# Fitting a nanobody to a basic and aromatic surface on a DUF6883 protein

How do you cover a surface where lysines and arginines lie among prolines and aromatic rings? The rings offer nonpolar area to bury, but the charges beside them are costly to take out of water. That is the problem at this site on a DUF6883 domain-containing protein from Methylobacterium.

The target sequence, possibly one domain of the protein: MNPAKIVGYLLNLHHALGGPKAQFFLAFGFSVSDPETLGRAILDHAVPDHFAGRVVGKAGDIRLVYAGPIRTPDGRNPRIRTVWLAEAHNTARFITAYPDR

The starting nanobody: QVQLVESGGGLVQAGDSLTLSCAASGRTSSIYTMGWFRQHPGKEREFVASIDLSEGFTYYADSVKGRFTISRDDVKNMVYLQMNSLKPEDTAVYYCAAAGLGADIDDADDYNYWGQGTQVTVSS

Predicted structure:
Amino acid sequence: MNPAKIVGYLLNLHHALGGPKAQFFLAFGFSVSDPETLGRAILDHAVPDHFAGRVVGKAGDIRLVYAGPIRTPDGRNPRIRTVWLAEAHNTARFITAYPDR
Amino acid sequence: QVQLVESGGGLVQAGDSLTLSCAASGRTSSIYTMGWFRQHPGKEREFVASIDLSEGFTYYADSVKGRFTISRDDVKNMVYLQMNSLKPEDTAVYYCAAAGLGADIDDADDYNYWGQGTQVTVSS
């Protein structure tokens, strides 16, 4: 999928704040009591200037990778990668994030 | 191809500690995450812990947080799992696993490479 054709970025906040993934975000000052701040930060990270390419997942699915700083409540604004599943109707759905080197 | 070899499993008493090791060899430049999953008898593999190979950020299942510590030695291509305060419910086959860029860190189906497993048995 060409990122310029994406018409929507889908983010399930329960997924992003669920389980071990939450540990990454909580370490930078995000809070489970304010999930909208995390949601805005993740969506704002997936901008064209951060687009870093595509990878093929183990099941053959296409994943879009964005790399760059994310705005965090503690102000560290670390460089991270966000990973998004390319889906039908030119949408991208959030999968995960982790540090970028 | 990447090969993963676990070691350090065994039989211990509740409350004991144990260290598992995982050696990675082969084309390791494609690996971005290494971690541990475990499989209880008759159940699916479940996430235990992982470490990213860029910044060393660690992730833990809630059931092991505070008791287990994952660490790495980049020079030796080794990842370790220090297991403290072991409980009978920690009894399982422990698998080392590795994944490339874009893998969801706690999703076993996203991990490309797996070891053969090492048995950990905790007696009450």

All structures here are computed rather than measured, as is every verdict on whether a substitution strengthens binding, weakens it or leaves it alone. Numbering runs sequentially along each chain, with no antibody scheme.

In the starting model, the binder's CDR2 lies against target P20, Q23, F24, A27, P99 and R101. Its CDR3 reaches target Y98 and forms salt bridges with target K21 and R63.

## Round 1: Y32F, S54R, D110A

With Y32F, S54R and D110A, the nanobody is predicted to bind far more weakly than the start. Originally, Y32 in CDR1 grazes target R81, S54 in CDR2 rests on target R101, and D110 in CDR3 pairs with target R63. The variant cannot be placed reliably, so its contacts are unknown. Removing a salt bridge and putting arginine beside arginine are both plausible costs.

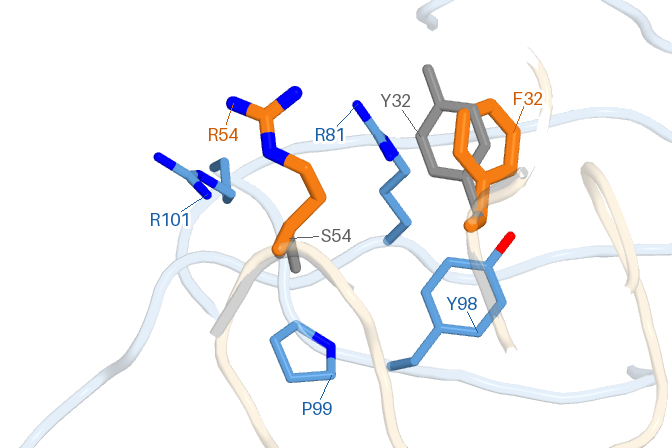
S54R and Y32F overlaid on the earlier pose, with old side chains gray, new ones orange, and target R81, Y98, P99 and R101 blue. These views use one predicted model apiece and draw its polar contacts as dashes; the description keeps to bonds found in a majority of the models.

## Round 2: D52S, L53K, D104E

D52S, L53K and D104E make predicted binding much weaker than that of the start. Beforehand, binder D52 sits against target P99, binder L53 brushes target R101, and binder D104 forms a salt bridge with target K21 while touching target I95. No dependable complex emerges. Glutamate keeps the charge but may be too long here, and the lysine may repel target R101.

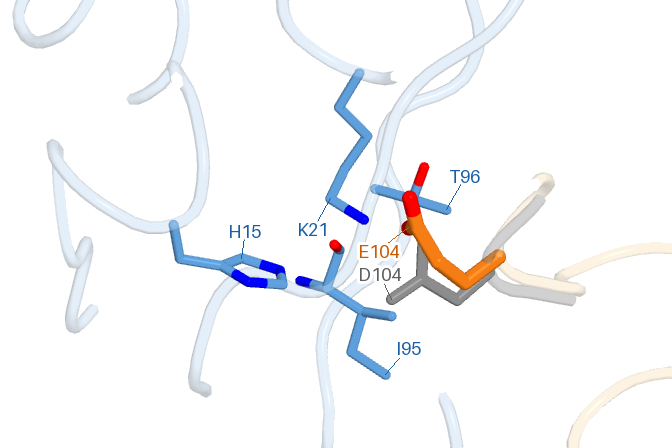
D104E superimposed on the earlier pose, near target H15, K21, I95 and T96.

## Round 3: S54E, E55Q, Y59V

The CDR2 substitutions S54E, E55Q and Y59V give weaker predicted binding, so the start remains the best design so far. There, binder S54 meets target R101, binder E55 meets target P99, and binder Y59 covers target P20 and F24. The variant's position is uncertain. Valine probably cannot span the surface that the tyrosine ring covers, although the other changes may share the blame.

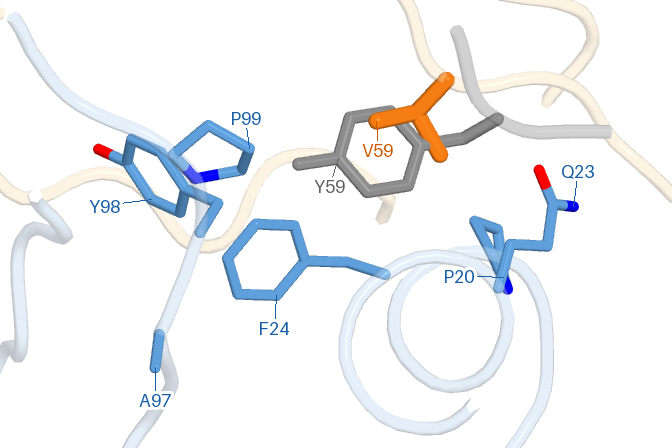
Y59V with target P20, Q23, F24 and the A97 to P99 stretch.

## Round 4: F57V, Y59R, G102Q

Combining F57V, Y59R and G102Q weakens predicted binding sharply, and the start is kept. Between them, the binder's F57 and Y59 rings cover target P20, Q23, F24, A27 and P99, while the backbone of binder G102 hydrogen-bonds to target R63 and Y98. The model finds no convincing placement afterward. Losing the rings could uncover the nonpolar patch, and glutamine may crowd a spot where glycine lets CDR3 approach closely.

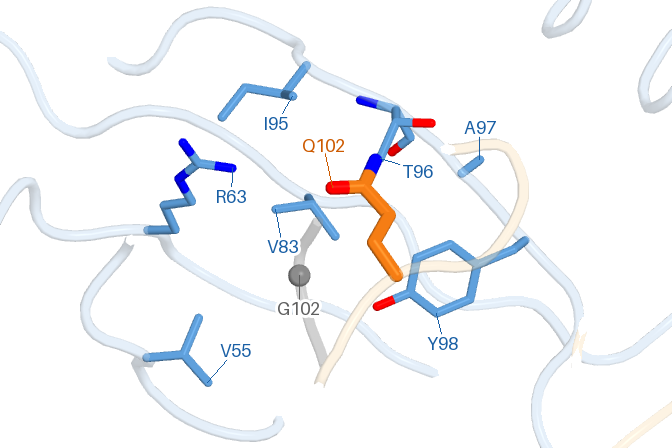
G102Q laid onto the earlier pose, among target residues including R63, T96 and Y98.

## Round 5: I105W

I105W alone is predicted to bind more tightly, and it becomes the best design so far. Isoleucine at this CDR3 position contacts only target P20. Tryptophan lies against target P20 and K21, and hydrogen-bonds to target T96 and the backbone of target A97. The indole probably suits this spot because it combines a broad nonpolar face with a polar NH.

The surroundings adjust too. Binder I31 gains a backbone hydrogen bond to target R101, binder Y32 settles against that arginine, and binder D104 reaches target T96. Binder Y59 and D106 lose their packing against target P20.

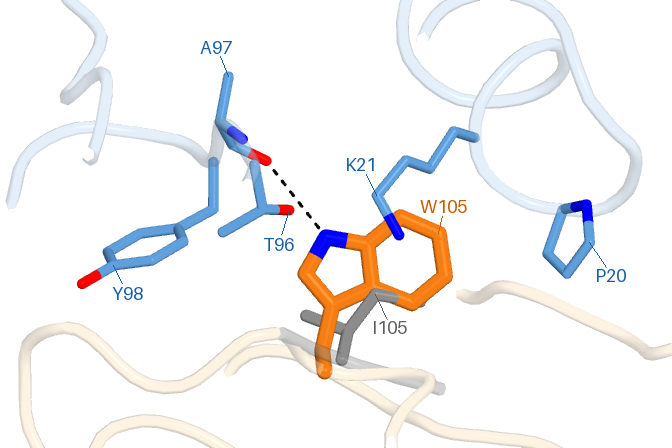
I105W beside target P20, K21, T96, A97 and Y98.

## Round 6: Y32R

Adding Y32R leaves predicted binding far weaker than with I105W alone, and it is dropped. The tyrosine rests against target R101, whereas the arginine variant has no reliable bound arrangement. With target R81 also nearby, repulsion between positive charges is a reasonable inference.

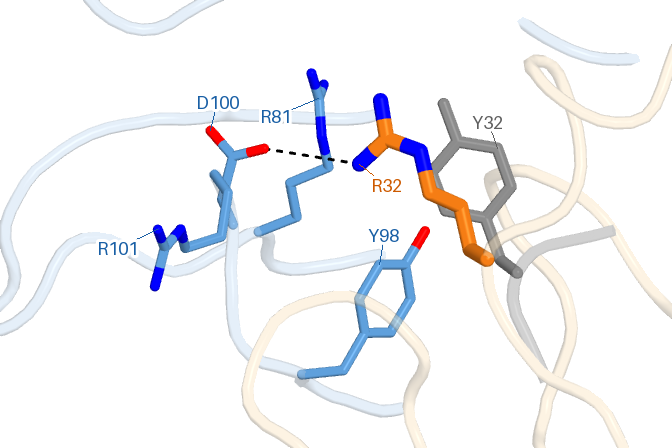
Y32R with target R81, Y98, D100 and R101.

## Round 7: S29G, Y32H, L101E

With S29G, Y32H and L101E, predicted binding is stronger, and all three are carried forward alongside W105. In CDR3, L101 makes nonpolar contact with target V55, R81 and Y98. The glutamate stays against target R81 and Y98 and adds a salt bridge to the arginine.

In CDR1, H32 lies on target Y98, whereas the tyrosine lay on target R101. Binder position 29 loses its faint contact with target R101, and binder I31 loses its hydrogen bond there. The new charge pair is an appealing explanation, but no variant isolates it.

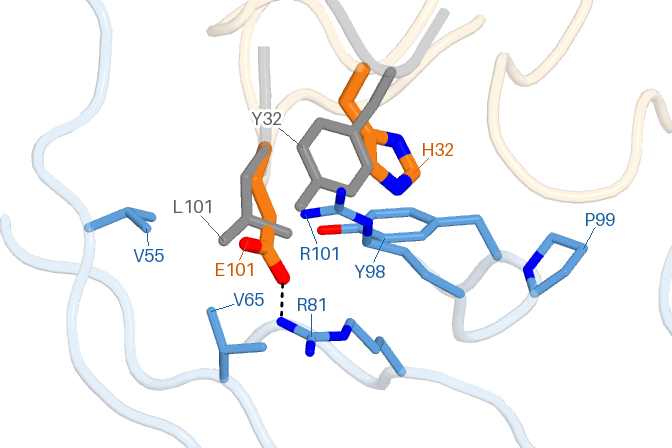
L101E and Y32H among target residues including V55, R81, Y98 and R101.

## Round 8: D110S

The single substitution D110S is predicted to bind much more weakly than the best design so far, so the aspartate stays. Binder D110 forms a salt bridge with target R63, and with serine the complex can no longer be modelled with confidence. Serine is polar but shorter and neutral, which suggests that this position needs the carboxylate.

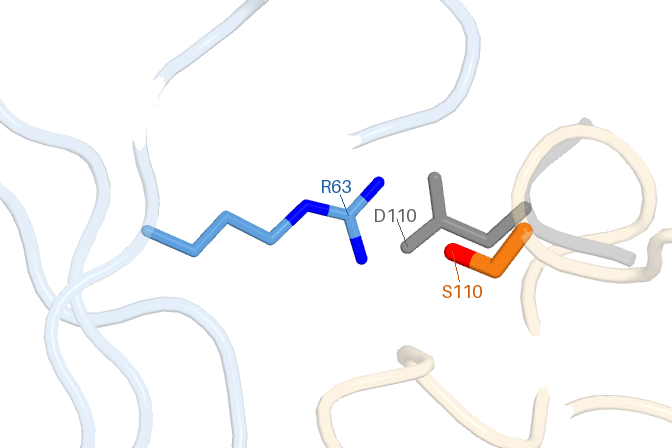
D110S next to target R63.

## Round 9: S54H, Y59W, A103S

S54H, Y59W and A103S together strengthen predicted binding and join the best design so far. Binder H54 rests on target R101, as serine did. Binder W59 contacts target Q23 and F24, where tyrosine reached only F24. Binder S103, like alanine, just skims target R63, T96 and Y98.

Nearby, binder E101 trades packing against target Y98 for a hydrogen bond to it. The larger CDR2 rings may cover more surface, but the gain belongs to the set.

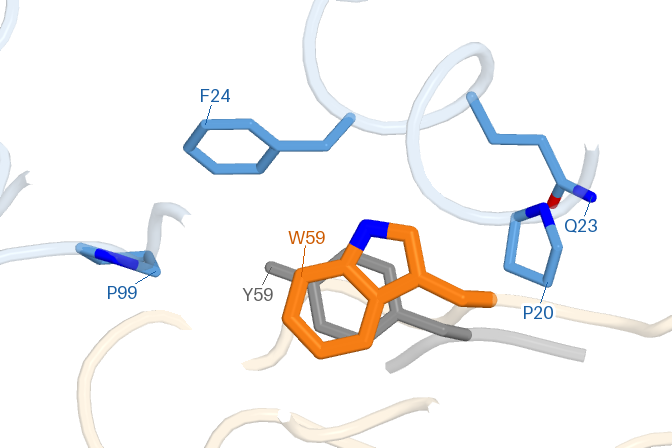
Y59W with target P20, Q23, F24 and P99.

## Round 10: H32I, W59T, Y111D

After H32I, W59T and Y111D, predicted binding falls steeply, and none is kept. In the best design so far, binder H32 lies on target Y98, binder W59 covers target Q23 and F24, and the backbone of Y111 in CDR3 hydrogen-bonds to target K58. The variant's contacts cannot be read reliably. Small branched side chains may be poor substitutes for flat rings, and the aspartate's effect cannot be separated from theirs.

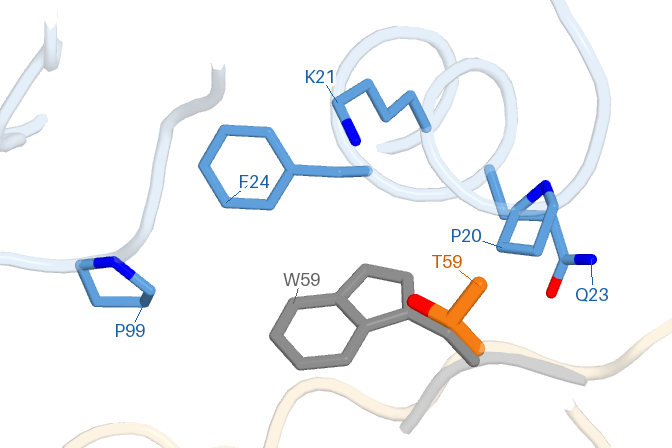
W59T overlaid on the earlier pose, with target P20, K21, Q23, F24 and P99.

## Round 11: E55D, D104Y, D106G

The variant carrying E55D, D104Y and D106G is predicted to bind far more weakly and is set aside. Before the change, binder E55 touches target P99, and binder D104 and D106 both pair with target K21. Binder D104 also contacts target I95 and hydrogen-bonds to target T96. No trustworthy placement results. Stripping the acidic partners from the target lysine is a likely cause, though shortening binder E55 could contribute.

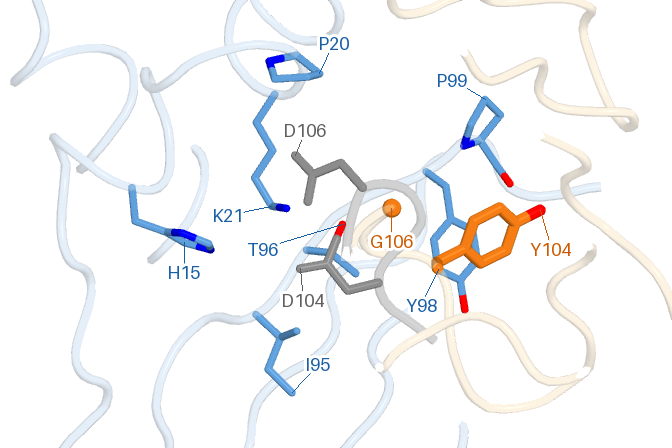
D104Y and D106G laid onto the earlier pose, near target residues including P20, K21, I95 and T96.

## Round 12: E55G, W59Y

E55G with W59Y gives weaker predicted binding, leaving the best design so far unchanged. The glycine gives up the glutamate's contact with target P99 and only brushes target R101. The tyrosine keeps target F24 but loses target Q23, while binder E101 regains packing against target Y98. Glycine may cost both contact area and CDR2 rigidity, but this round alone cannot divide the loss between the substitutions.

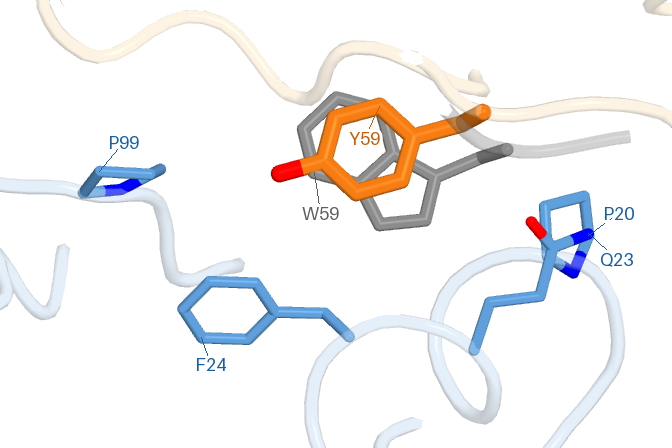
W59Y alongside target P20, Q23, F24 and P99.

## Round 13: F57L, D104H, D106E

F57L, D104H and D106E bring a large drop in predicted binding and are discarded. Going in, binder F57 lies against target F28 and P99, and binder D104 and D106 share target K21. The new complex is too uncertain to interpret. Keeping an acid at binder position 106 is not enough in this combination, perhaps because histidine cannot replace the neighboring charge or because leucine covers less than phenylalanine.

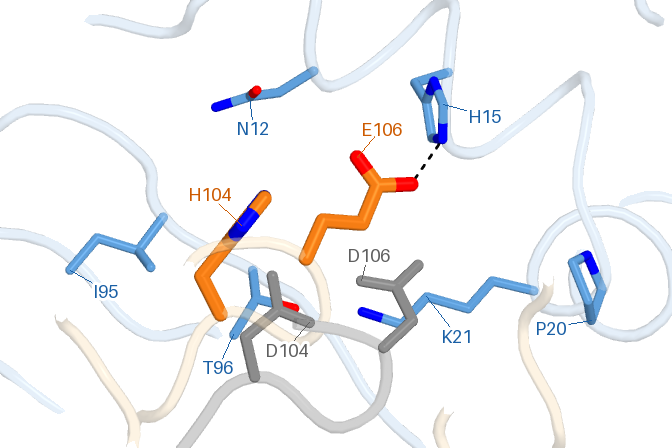
D104H and D106E with target N12, H15, P20, K21, I95 and T96.

## Round 14: W59Y, Y111Q

Pairing W59Y with Y111Q yields a nanobody predicted to bind more tightly, and both are adopted. This time the tyrosine holds target Q23 and F24, just as tryptophan does. Binder Q111 preserves the hydrogen bond to target K58, which uses the binder's backbone and so needs no ring.

Elsewhere, binder H54 gains a hydrogen bond to the backbone of target D100, and binder D106 adds packing against target K21. Contacts at the substituted positions do not explain the gain. Since W59Y also appears in round 12, E55G becomes the likelier cause of that earlier loss.

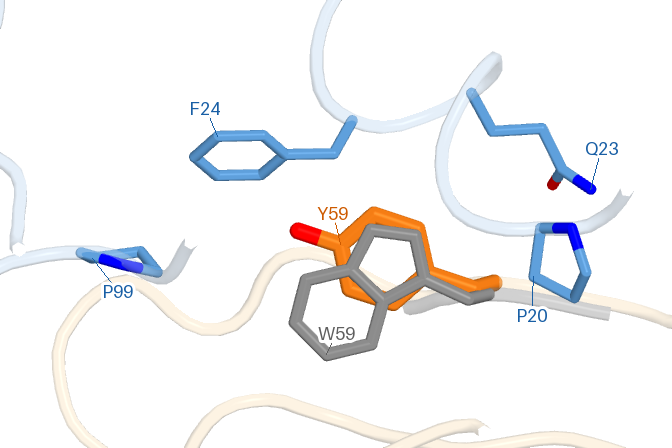
W59Y near target P20, Q23, F24 and P99.

## Round 15: H54F, E101H, D110A

With H54F, E101H and D110A, predicted binding is much weaker, and the set is rejected. Binder F54 touches target P99, D100 and R101 but lacks the histidine's hydrogen bond. Binder H101 still meets target R81 and hydrogen-bonds to target Y98, but loses the salt bridge and the contact with target V55. Binder A110 lets go of target R63 and merely grazes target K58.

The nanobody also shifts. Its F57 moves off target P99 onto Q23 and F24, its Y59 moves from target F24 to P20, and its framework F47 leaves target P20. Given round 8, losing binder D110 probably accounts for part of the damage.

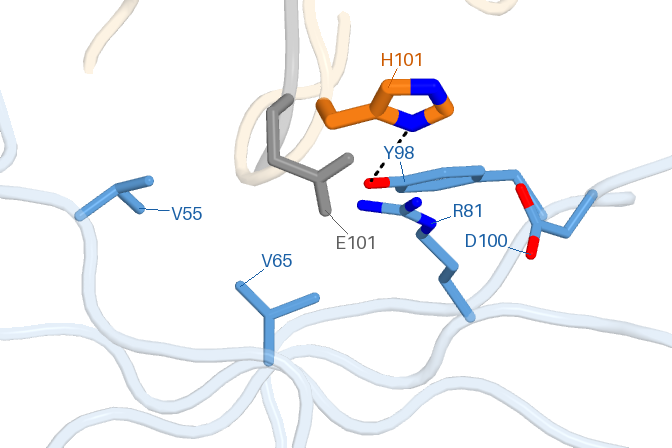
E101H with target V55, V65, R81, Y98 and D100.

## Round 16: H32I, D104A, D106Y

H32I, D104A and D106Y produce a variant predicted to bind far more weakly, so they are not retained. Binder I32 stays on target Y98. Binder A104 touches target T96 but loses the aspartate's hydrogen bond there, its contact with target I95 and its salt bridge to target K21. Binder Y106 remains against target P20 and K21, exchanging its salt bridge for a hydrogen bond to the backbone of target I95.

Binder W105 also loses its hydrogen bonds, and binder H54 its packing against target D100. The remaining contacts apparently cannot make up for the disrupted polar network around target K21.

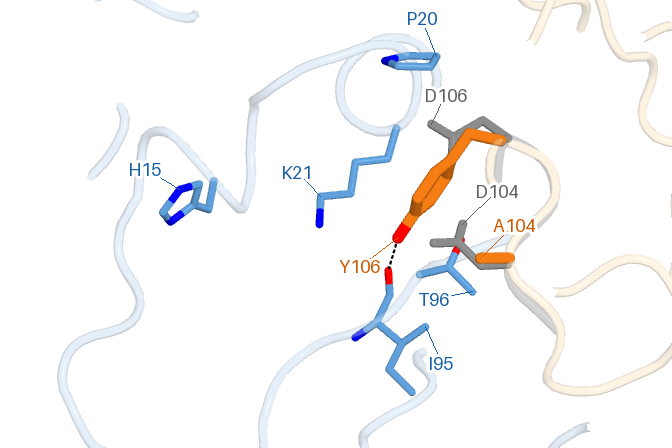
D104A and D106Y beside target H15, P20, K21, I95 and T96.

## The resulting design

The best design overall comes from round 14 and is predicted to bind far more tightly than the start, with a confidently modelled interface. It carries S29G, Y32H, S54H, L101E, A103S, I105W and Y111Q, and position 59 is back to tyrosine.

Its sequence: QVQLVESGGGLVQAGDSLTLSCAASGRTGSIHTMGWFRQHPGKEREFVASIDLHEGFTYYADSVKGRFTISRDDVKNMVYLQMNSLKPEDTAVYYCAAAGEGSDWDDADDQNYWGQGTQVTVSS

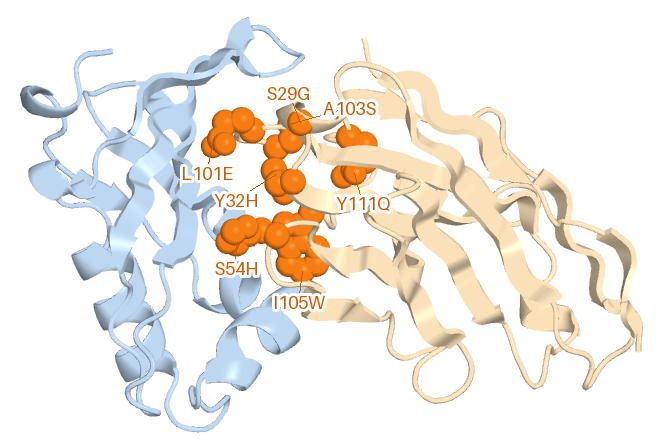
The whole final complex, with the target pale blue, the binder pale orange and side chains that differ from the start as orange spheres.

## What this target wants from a binder

The predictions favor an acidic CDR3 matched to the target's basic residues: binder D110 with target R63, binder D104 and D106 with target K21, and binder E101 with target R81. The evidence is cleanest for D110, since the others change only in combinations. They also favor tryptophan at binder position 105, the only gain traced to a single substitution, where it covers target P20, K21 and Y98 and hydrogen-bonds to the adjoining strand.

Around that core, the favored designs place rings on the target's rings and long side chains. Binder F57 lies on target F28 and P99, tyrosine or tryptophan at binder 59 on target Q23 and F24, binder H32 on target Y98, and binder H54 by target D100 and R101. Binder F47 meets target P20, and binder D52 and E55 meet target P99. Binder Y60, G102 and Q111 contribute through backbone hydrogen bonds.

The predictions argue against arginine at binder position 32 and against neutralizing binder D110. Less directly, because these changes come in groups, they disfavor replacing the binder's D104 or D106, even with glutamate, removing its rings at 57 or 59, enlarging its G102, or cutting its E55 down to glycine.